Mutating a minibinder against a plant chitinase

A tryptophan set among helices marked the binding site on this target, a chitinase from a flowering plant. The site also held tyrosines, phenylalanines and aliphatic side chains, along with charged arginines.

Target sequence: MVPFAWGYCLVKEVKPTDPPYYGRGPIQLTHMYNYQQAGDALNLDLVNNPDLVSSDPVVAFRTAIWFWMTAQSPKPSCHAVITNQWTPSDDDRSLGRVPGYGMATNIINGKLECGKVNPTDGDNDRVGFYKRYCDMLQIGPGENLDCSNQMYYGN

Starting minibinder, 68 residues: GPEELIDEALEDEDFAEQFDEFLTIKGVPFFLSFLNEQYDDPEERDEATDEMIAVLRAAKRKLEERKQ

All structures and changes in binding described here were computed from predicted interfaces, and none was measured. Each trial mutated the template, meaning the best design so far, and its mutations were carried forward only if predicted binding improved. Mutated residues always belong to the binder.

1. Consider leucine in place of Phe15 with phenylalanine in place of Asp46. Relative to the starting template, predicted affinity was lowered. In helix 2, Phe15 had rested against the target's Phe61, Arg62 and Ile65, while Asp46 in helix 4 had formed a salt bridge with its Arg132. The variant could not be placed reliably, so the loss of the ring, the charge or both may have been responsible.

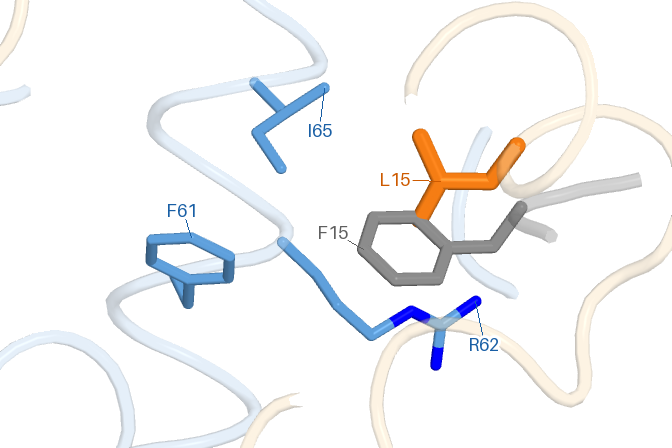
Leucine (orange) in place of the binder's Phe15 (gray), with target residues Phe61, Arg62 and Ile65 in blue. The close-ups each come from a single predicted structure, whose polar contacts are dashed; only those that persist from model to model count as bonds in the text.

2. The takeaway for valine in place of Thr49 with leucine in place of Ile53 was that modelled binding held steady. Valine lacks threonine's hydroxyl and gave up a hydrogen bond to the target's Tyr133, while position 53 lost touch with its Met136. These helix 4 contacts seemed dispensable, although a new one between binder Val55 and target Phe61 may have compensated.

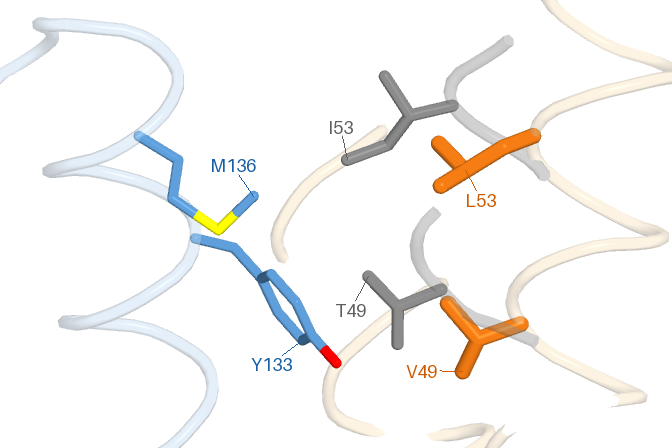
Valine in place of Thr49 and leucine in place of Ile53, with target Tyr133 and Met136.

3. In the variant with lysine in place of Ala9 and aspartate in place of Glu37, the binder's predicted hold was weaker. Ala9 in helix 1 had only grazed the target's Val58 and Arg62, whereas Glu37 in helix 3 had formed a salt bridge with its Arg126. No dependable structure emerged, but lysine may have been repelled by Arg62, or the shorter aspartate may have reached Arg126 poorly.

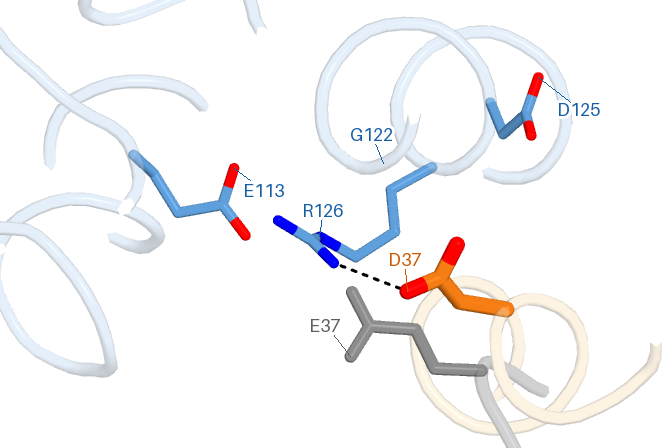
Aspartate in place of Glu37, with target Glu113, Gly122, Asp125 and Arg126.

4. The computed effect of aspartate in place of Ile25 with leucine in place of Pro29 was strongly positive, and this variant became the template. Position 25 left the target's His79 and Thr83, while Leu29 kept proline's contacts with target Tyr130, Tyr133, Cys134 and Leu137. Binder Lys26 gained a hydrogen bond to the backbone of target Gly140. Leucine suits a nonpolar patch and, unlike proline, can donate a backbone hydrogen bond, so it may have steadied helix 3. Neither mutation was tested alone.

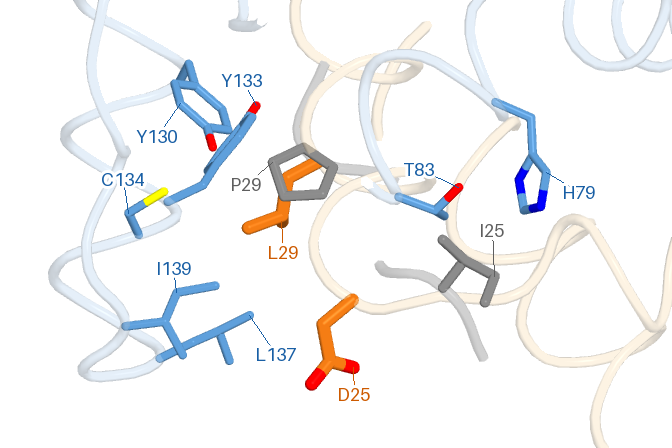
Leucine in place of Pro29 and aspartate in place of Ile25, with target His79, Thr83, Tyr130, Tyr133, Cys134 and Leu137.

5. Consider isoleucine in place of Gly27. Predicted affinity fell far below the template's. This helix 3 glycine had lightly brushed the target's Trp68 and Ile82. The variant had no trustworthy bound arrangement, so one can only infer that a side chain branching close to the backbone crowded the spot.

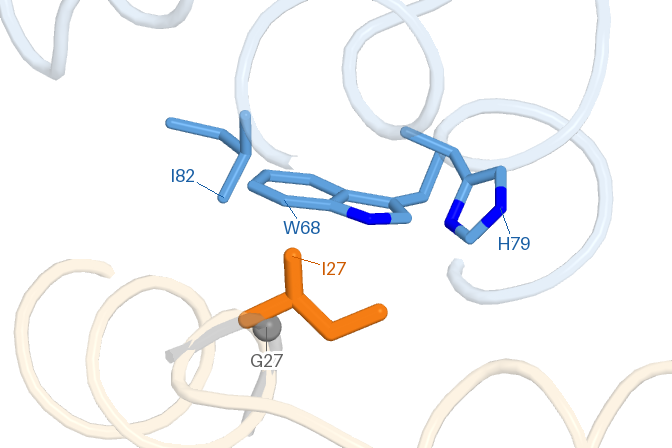
Isoleucine in place of Gly27, with target Trp68, His79 and Ile82.

6. The takeaway for leucine in place of Phe19 was that predicted binding improved, and the mutation joined the template. From helix 2, leucine met the target's Phe61 and Ile65 just as the ring had. Elsewhere, binder Phe34 gained contact with target Tyr101, and binder Lys26 lost its hydrogen bond to target Gly140. The smaller nonpolar side chain perhaps let the helices settle more comfortably.

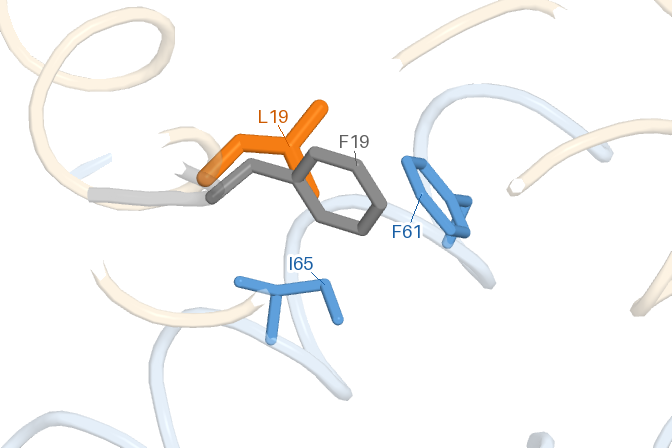
Leucine in place of Phe19, with target Phe61 and Ile65.

7. With alanine in place of Phe30 and valine in place of Leu32, the binder's modelled hold was stronger, and both helix 3 mutations were kept. Alanine still reached the target's Trp68, Ile82 and Tyr101, suggesting that this aromatic patch did not need a ring from position 30. Val32 had no lasting contact, while binder Asp46 regained a salt bridge with target Arg132. The gain could not be assigned to either mutation.

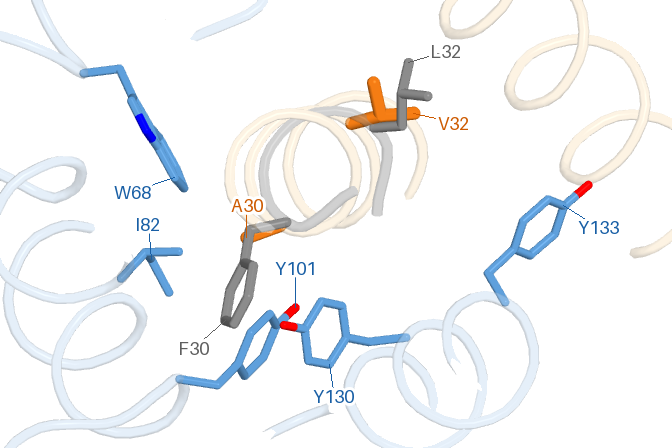
Alanine in place of Phe30 and valine in place of Leu32, with target Trp68, Ile82, Tyr101, Tyr130 and Tyr133.

8. The predicted effect of valine in place of Ala9 with glutamate in place of Gln18 was neutral. Valine kept the target's Phe61 and added its Val58, while glutamate in helix 2 lay against target Ile65 and Met69, as the similarly shaped glutamine had. The added contact brought no evident benefit.

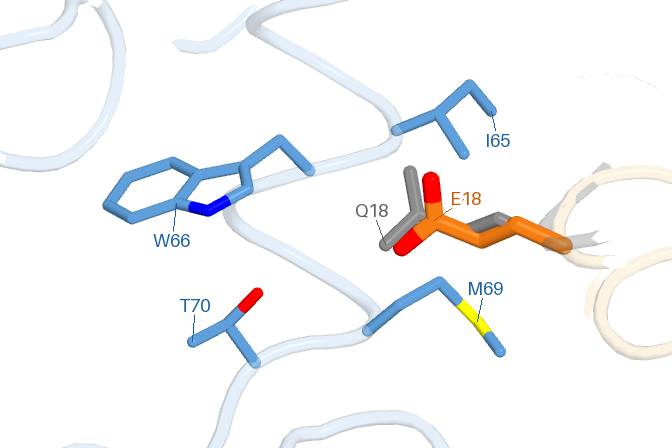
Glutamate in place of Gln18, with target Ile65, Trp66, Met69 and Thr70.

9. Consider isoleucine in place of Tyr39. Computed affinity was neither raised nor lowered. This loop tyrosine had formed a hydrogen bond to the backbone of target Trp6, and isoleucine found no stable partner. Such a bond may be worth little when water can replace it.

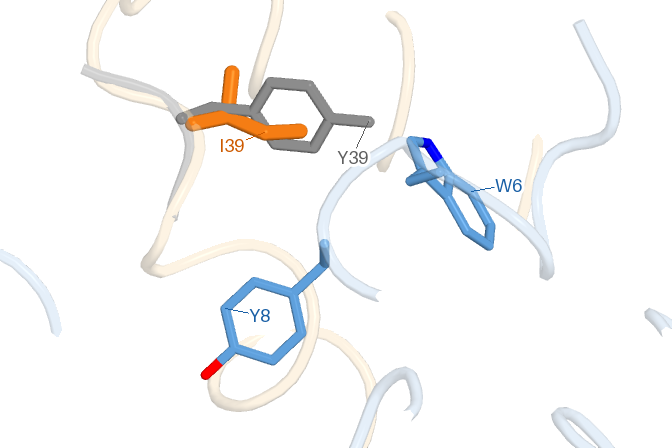
Isoleucine in place of Tyr39, with target Trp6 and Tyr8.

10. The takeaway for lysine in place of Gly27 was that predicted binding held steady. Lysine skimmed the target's Ile82, Asn84, Tyr130, Ile139 and Gly140. Size alone therefore seemed not to explain isoleucine's result here, since a flexible, unbranched chain can bend away from an obstacle.

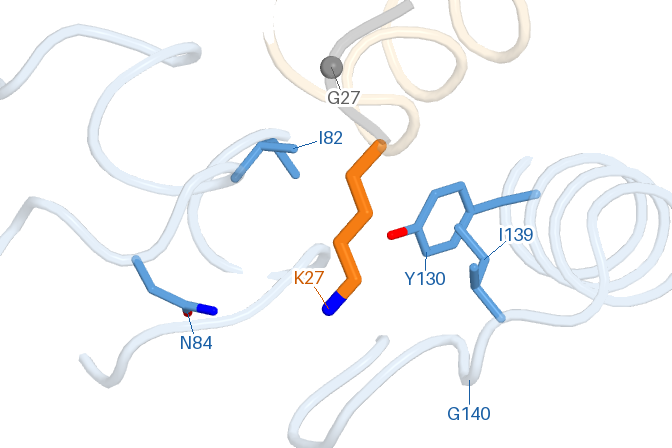
Lysine in place of Gly27, with target Ile82, Asn84, Tyr130, Ile139 and Gly140.

11. In the variant with alanine in place of Asn36, the predicted hold was stronger, giving a new template. Asparagine had made no persistent contact in the previous template, whereas alanine sat against the target's Phe129, and binder Val32 now met target Tyr133. A methyl group suits an aromatic surface, and alanine's preference for helices may also have supported helix 3.

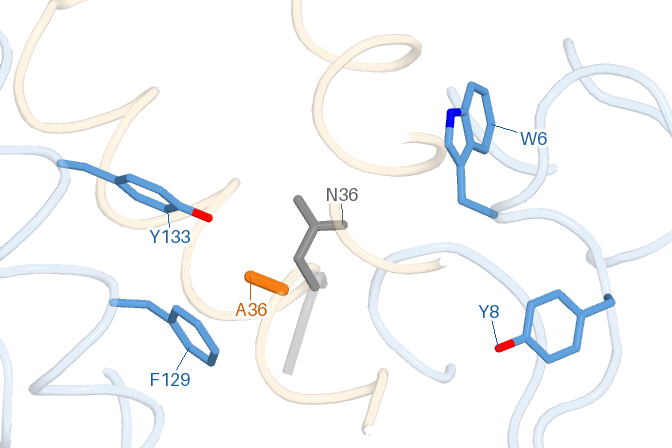
Alanine in place of Asn36, with target Trp6, Tyr8, Phe129 and Tyr133.

12. The modelled effect of tryptophan in place of Ser33 with methionine in place of Tyr39 was strongly negative. Serine in helix 3 had nestled among the target's Phe129, Tyr130 and Tyr133 and made a hydrogen bond to its Tyr101. Tryptophan lost that bond, though it gained one to the backbone of target Arg126. Met39 traded a hydrogen bond to the backbone of target Ala5 for contact with target Trp6. Because position 39 had tolerated isoleucine, the bulky tryptophan was the likelier cause, though unproven.

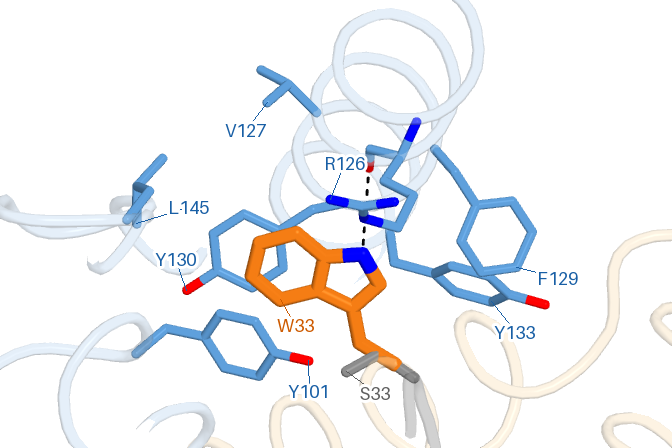
Tryptophan in place of Ser33, with target Tyr101, Arg126, Phe129, Tyr130 and Tyr133.

13. Consider alanine in place of Pro2 with methionine in place of Gln18. Predicted affinity stayed about level. At the start of helix 1, alanine gave up the target's Phe4, while methionine kept target Met69 and spread onto Ile65 and Trp66. The changes may have cancelled, or both may have mattered little.

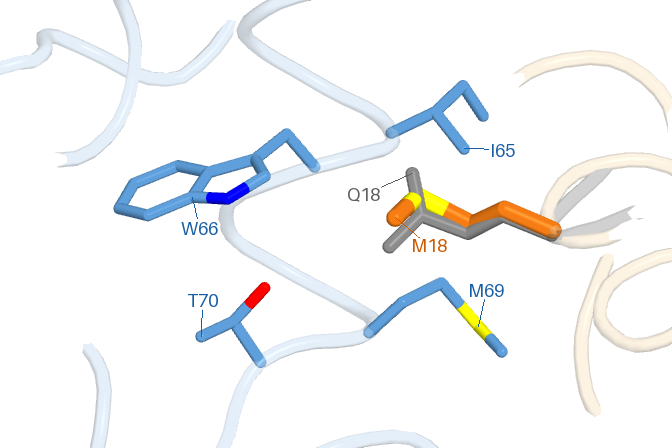
Methionine in place of Gln18, with target Ile65, Trp66, Met69 and Thr70.

14. The takeaway for phenylalanine in place of Met52 was that computed binding held steady. From helix 4, both side chains lay against the target's Trp6, Pro26 and Phe61. This nonpolar patch apparently accepted a ring as readily as a flexible chain.

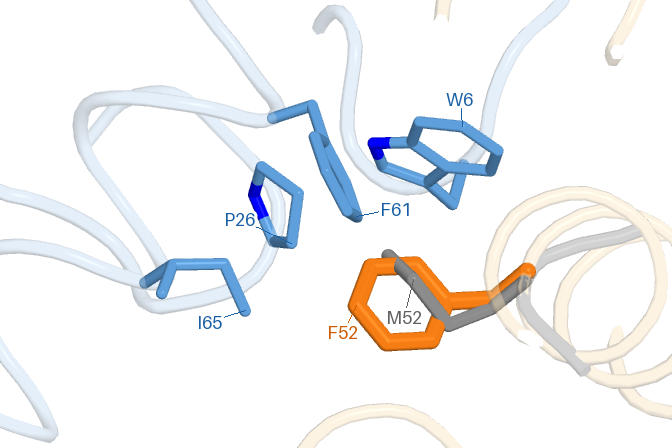
Phenylalanine in place of Met52, with target Trp6, Pro26, Phe61 and Ile65.

15. With serine in place of Val32 and aspartate in place of Glu51, the predicted hold was weaker. The small, polar serine lost valine's contact with target Tyr133. In helix 4, aspartate lost glutamate's contact with target Phe4 and its hydrogen bond to the backbone of target Ala5, plausibly for lack of reach. Either loss could have contributed.

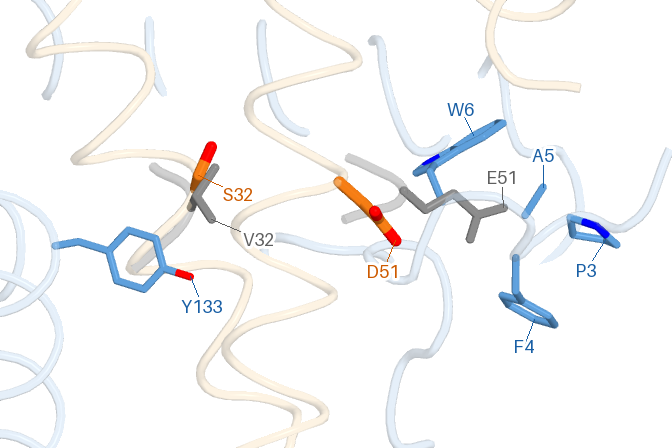
Aspartate in place of Glu51 and serine in place of Val32, with target Phe4, Ala5, Trp6 and Tyr133.

16. The computed effect of tryptophan in place of both Phe22 and Phe34 was negative. In helix 2, Trp22 retained the target's Ile65, Trp68 and Met69. In helix 3, Trp34 lost target Ala104, reached Asn109 and formed a hydrogen bond to Tyr101. These contacts did not clearly explain the decline, though the larger rings may have fitted less well.

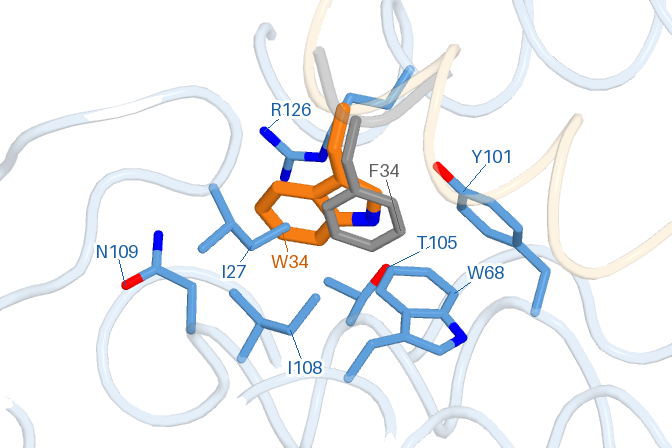
Tryptophan in place of Phe34, with target Trp68, Tyr101, Thr105, Ile108, Asn109 and Arg126.

17. Consider valine in place of Leu5. Predicted affinity was essentially unchanged. The shorter helix 1 side chain kept the target's Phe4, Pro57 and Val58 but no longer reached its Trp6 or Phe61, suggesting that the remaining nonpolar contact was enough.

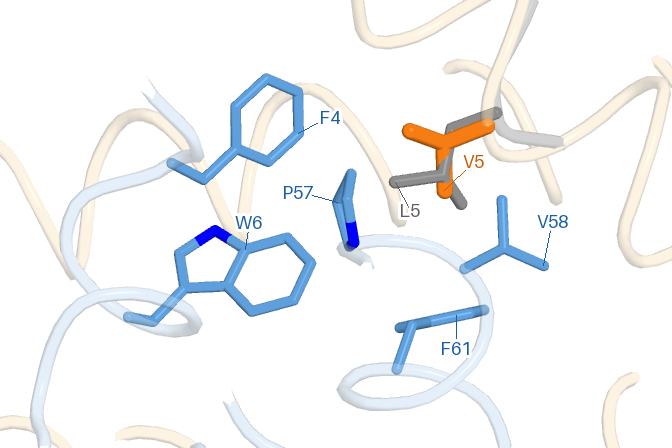
Valine in place of Leu5, with target Phe4, Trp6, Pro57, Val58 and Phe61.

18. The takeaway for isoleucine in place of Ala36 was that modelled binding deteriorated. Isoleucine still touched target Phe129, but binder Val32 lost target Tyr133, and binder Pro2 and Leu5 lost target Phe4. Binder Glu37 also came near the like charge of target Glu113. The branched side chain may have nudged the binder out of position.

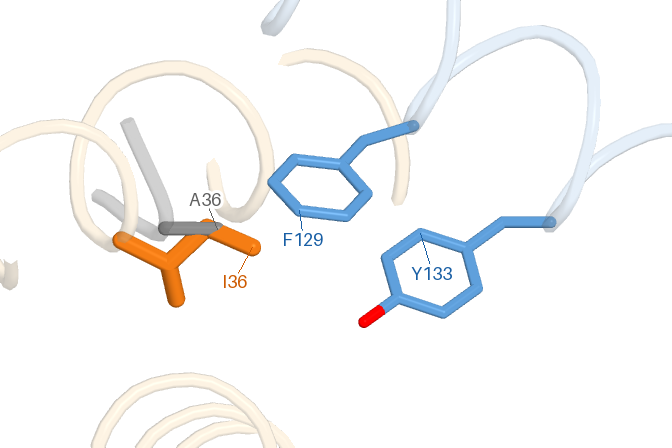
Isoleucine in place of Ala36, with target Phe129 and Tyr133.

The best design overall was the template from trial 11, predicted to bind far better than the start and with a confidently modelled interface. It differed from the start in carrying Leu19, Asp25, Leu29, Ala30, Val32 and Ala36.

Final sequence: GPEELIDEALEDEDFAEQLDEFLTDKGVLAFVSFLAEQYDDPEERDEATDEMIAVLRAAKRKLEERKQ

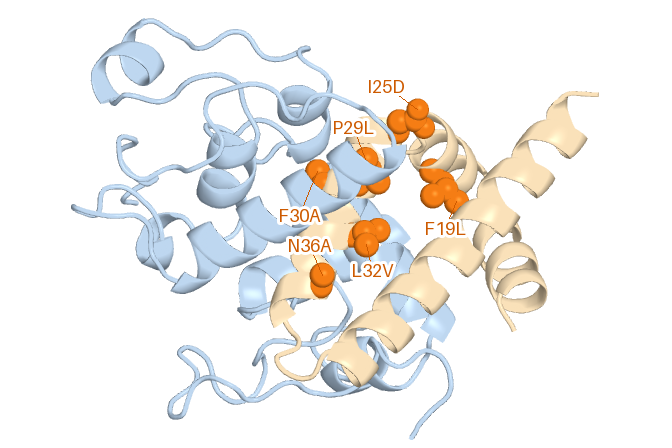
The whole final complex, with the target pale blue, the binder pale orange and the side chains that differ from the start as orange spheres.

For this target, the predictions favored a largely nonpolar interface centered on binder helices 2 and 3. In helix 2, Phe15, Leu19 and Phe22 covered the target's Phe61, Ile65, Trp68 and Met69, with leucine preferred to phenylalanine at position 19. In helix 3, the favored arrangement put Leu29 against target Tyr130 and Leu137, and Phe31 and Phe34 against target Trp68. Small side chains lay among them: Ala30, Ser33 with its hydrogen bond to target Tyr101, and Ala36 on target Phe129. Binder Asp12 and Glu37 supplied acidic partners for target Arg62 and Arg126. Asp25 with Leu29, and Ala30 with Val32, were supported only as pairs.

The predictions disfavored isoleucine at binder positions 27 and 36. Paired mutations also argued, less conclusively, against tryptophan at 22, 33 and 34, serine at 32, and shortening Phe15, Glu37 or Glu51. Positions 5, 18, 39 and 52 tolerated changes without predicted gain. Overall, the predictions favored compact, helix-friendly side chains beside the target's aromatic rings over added bulk.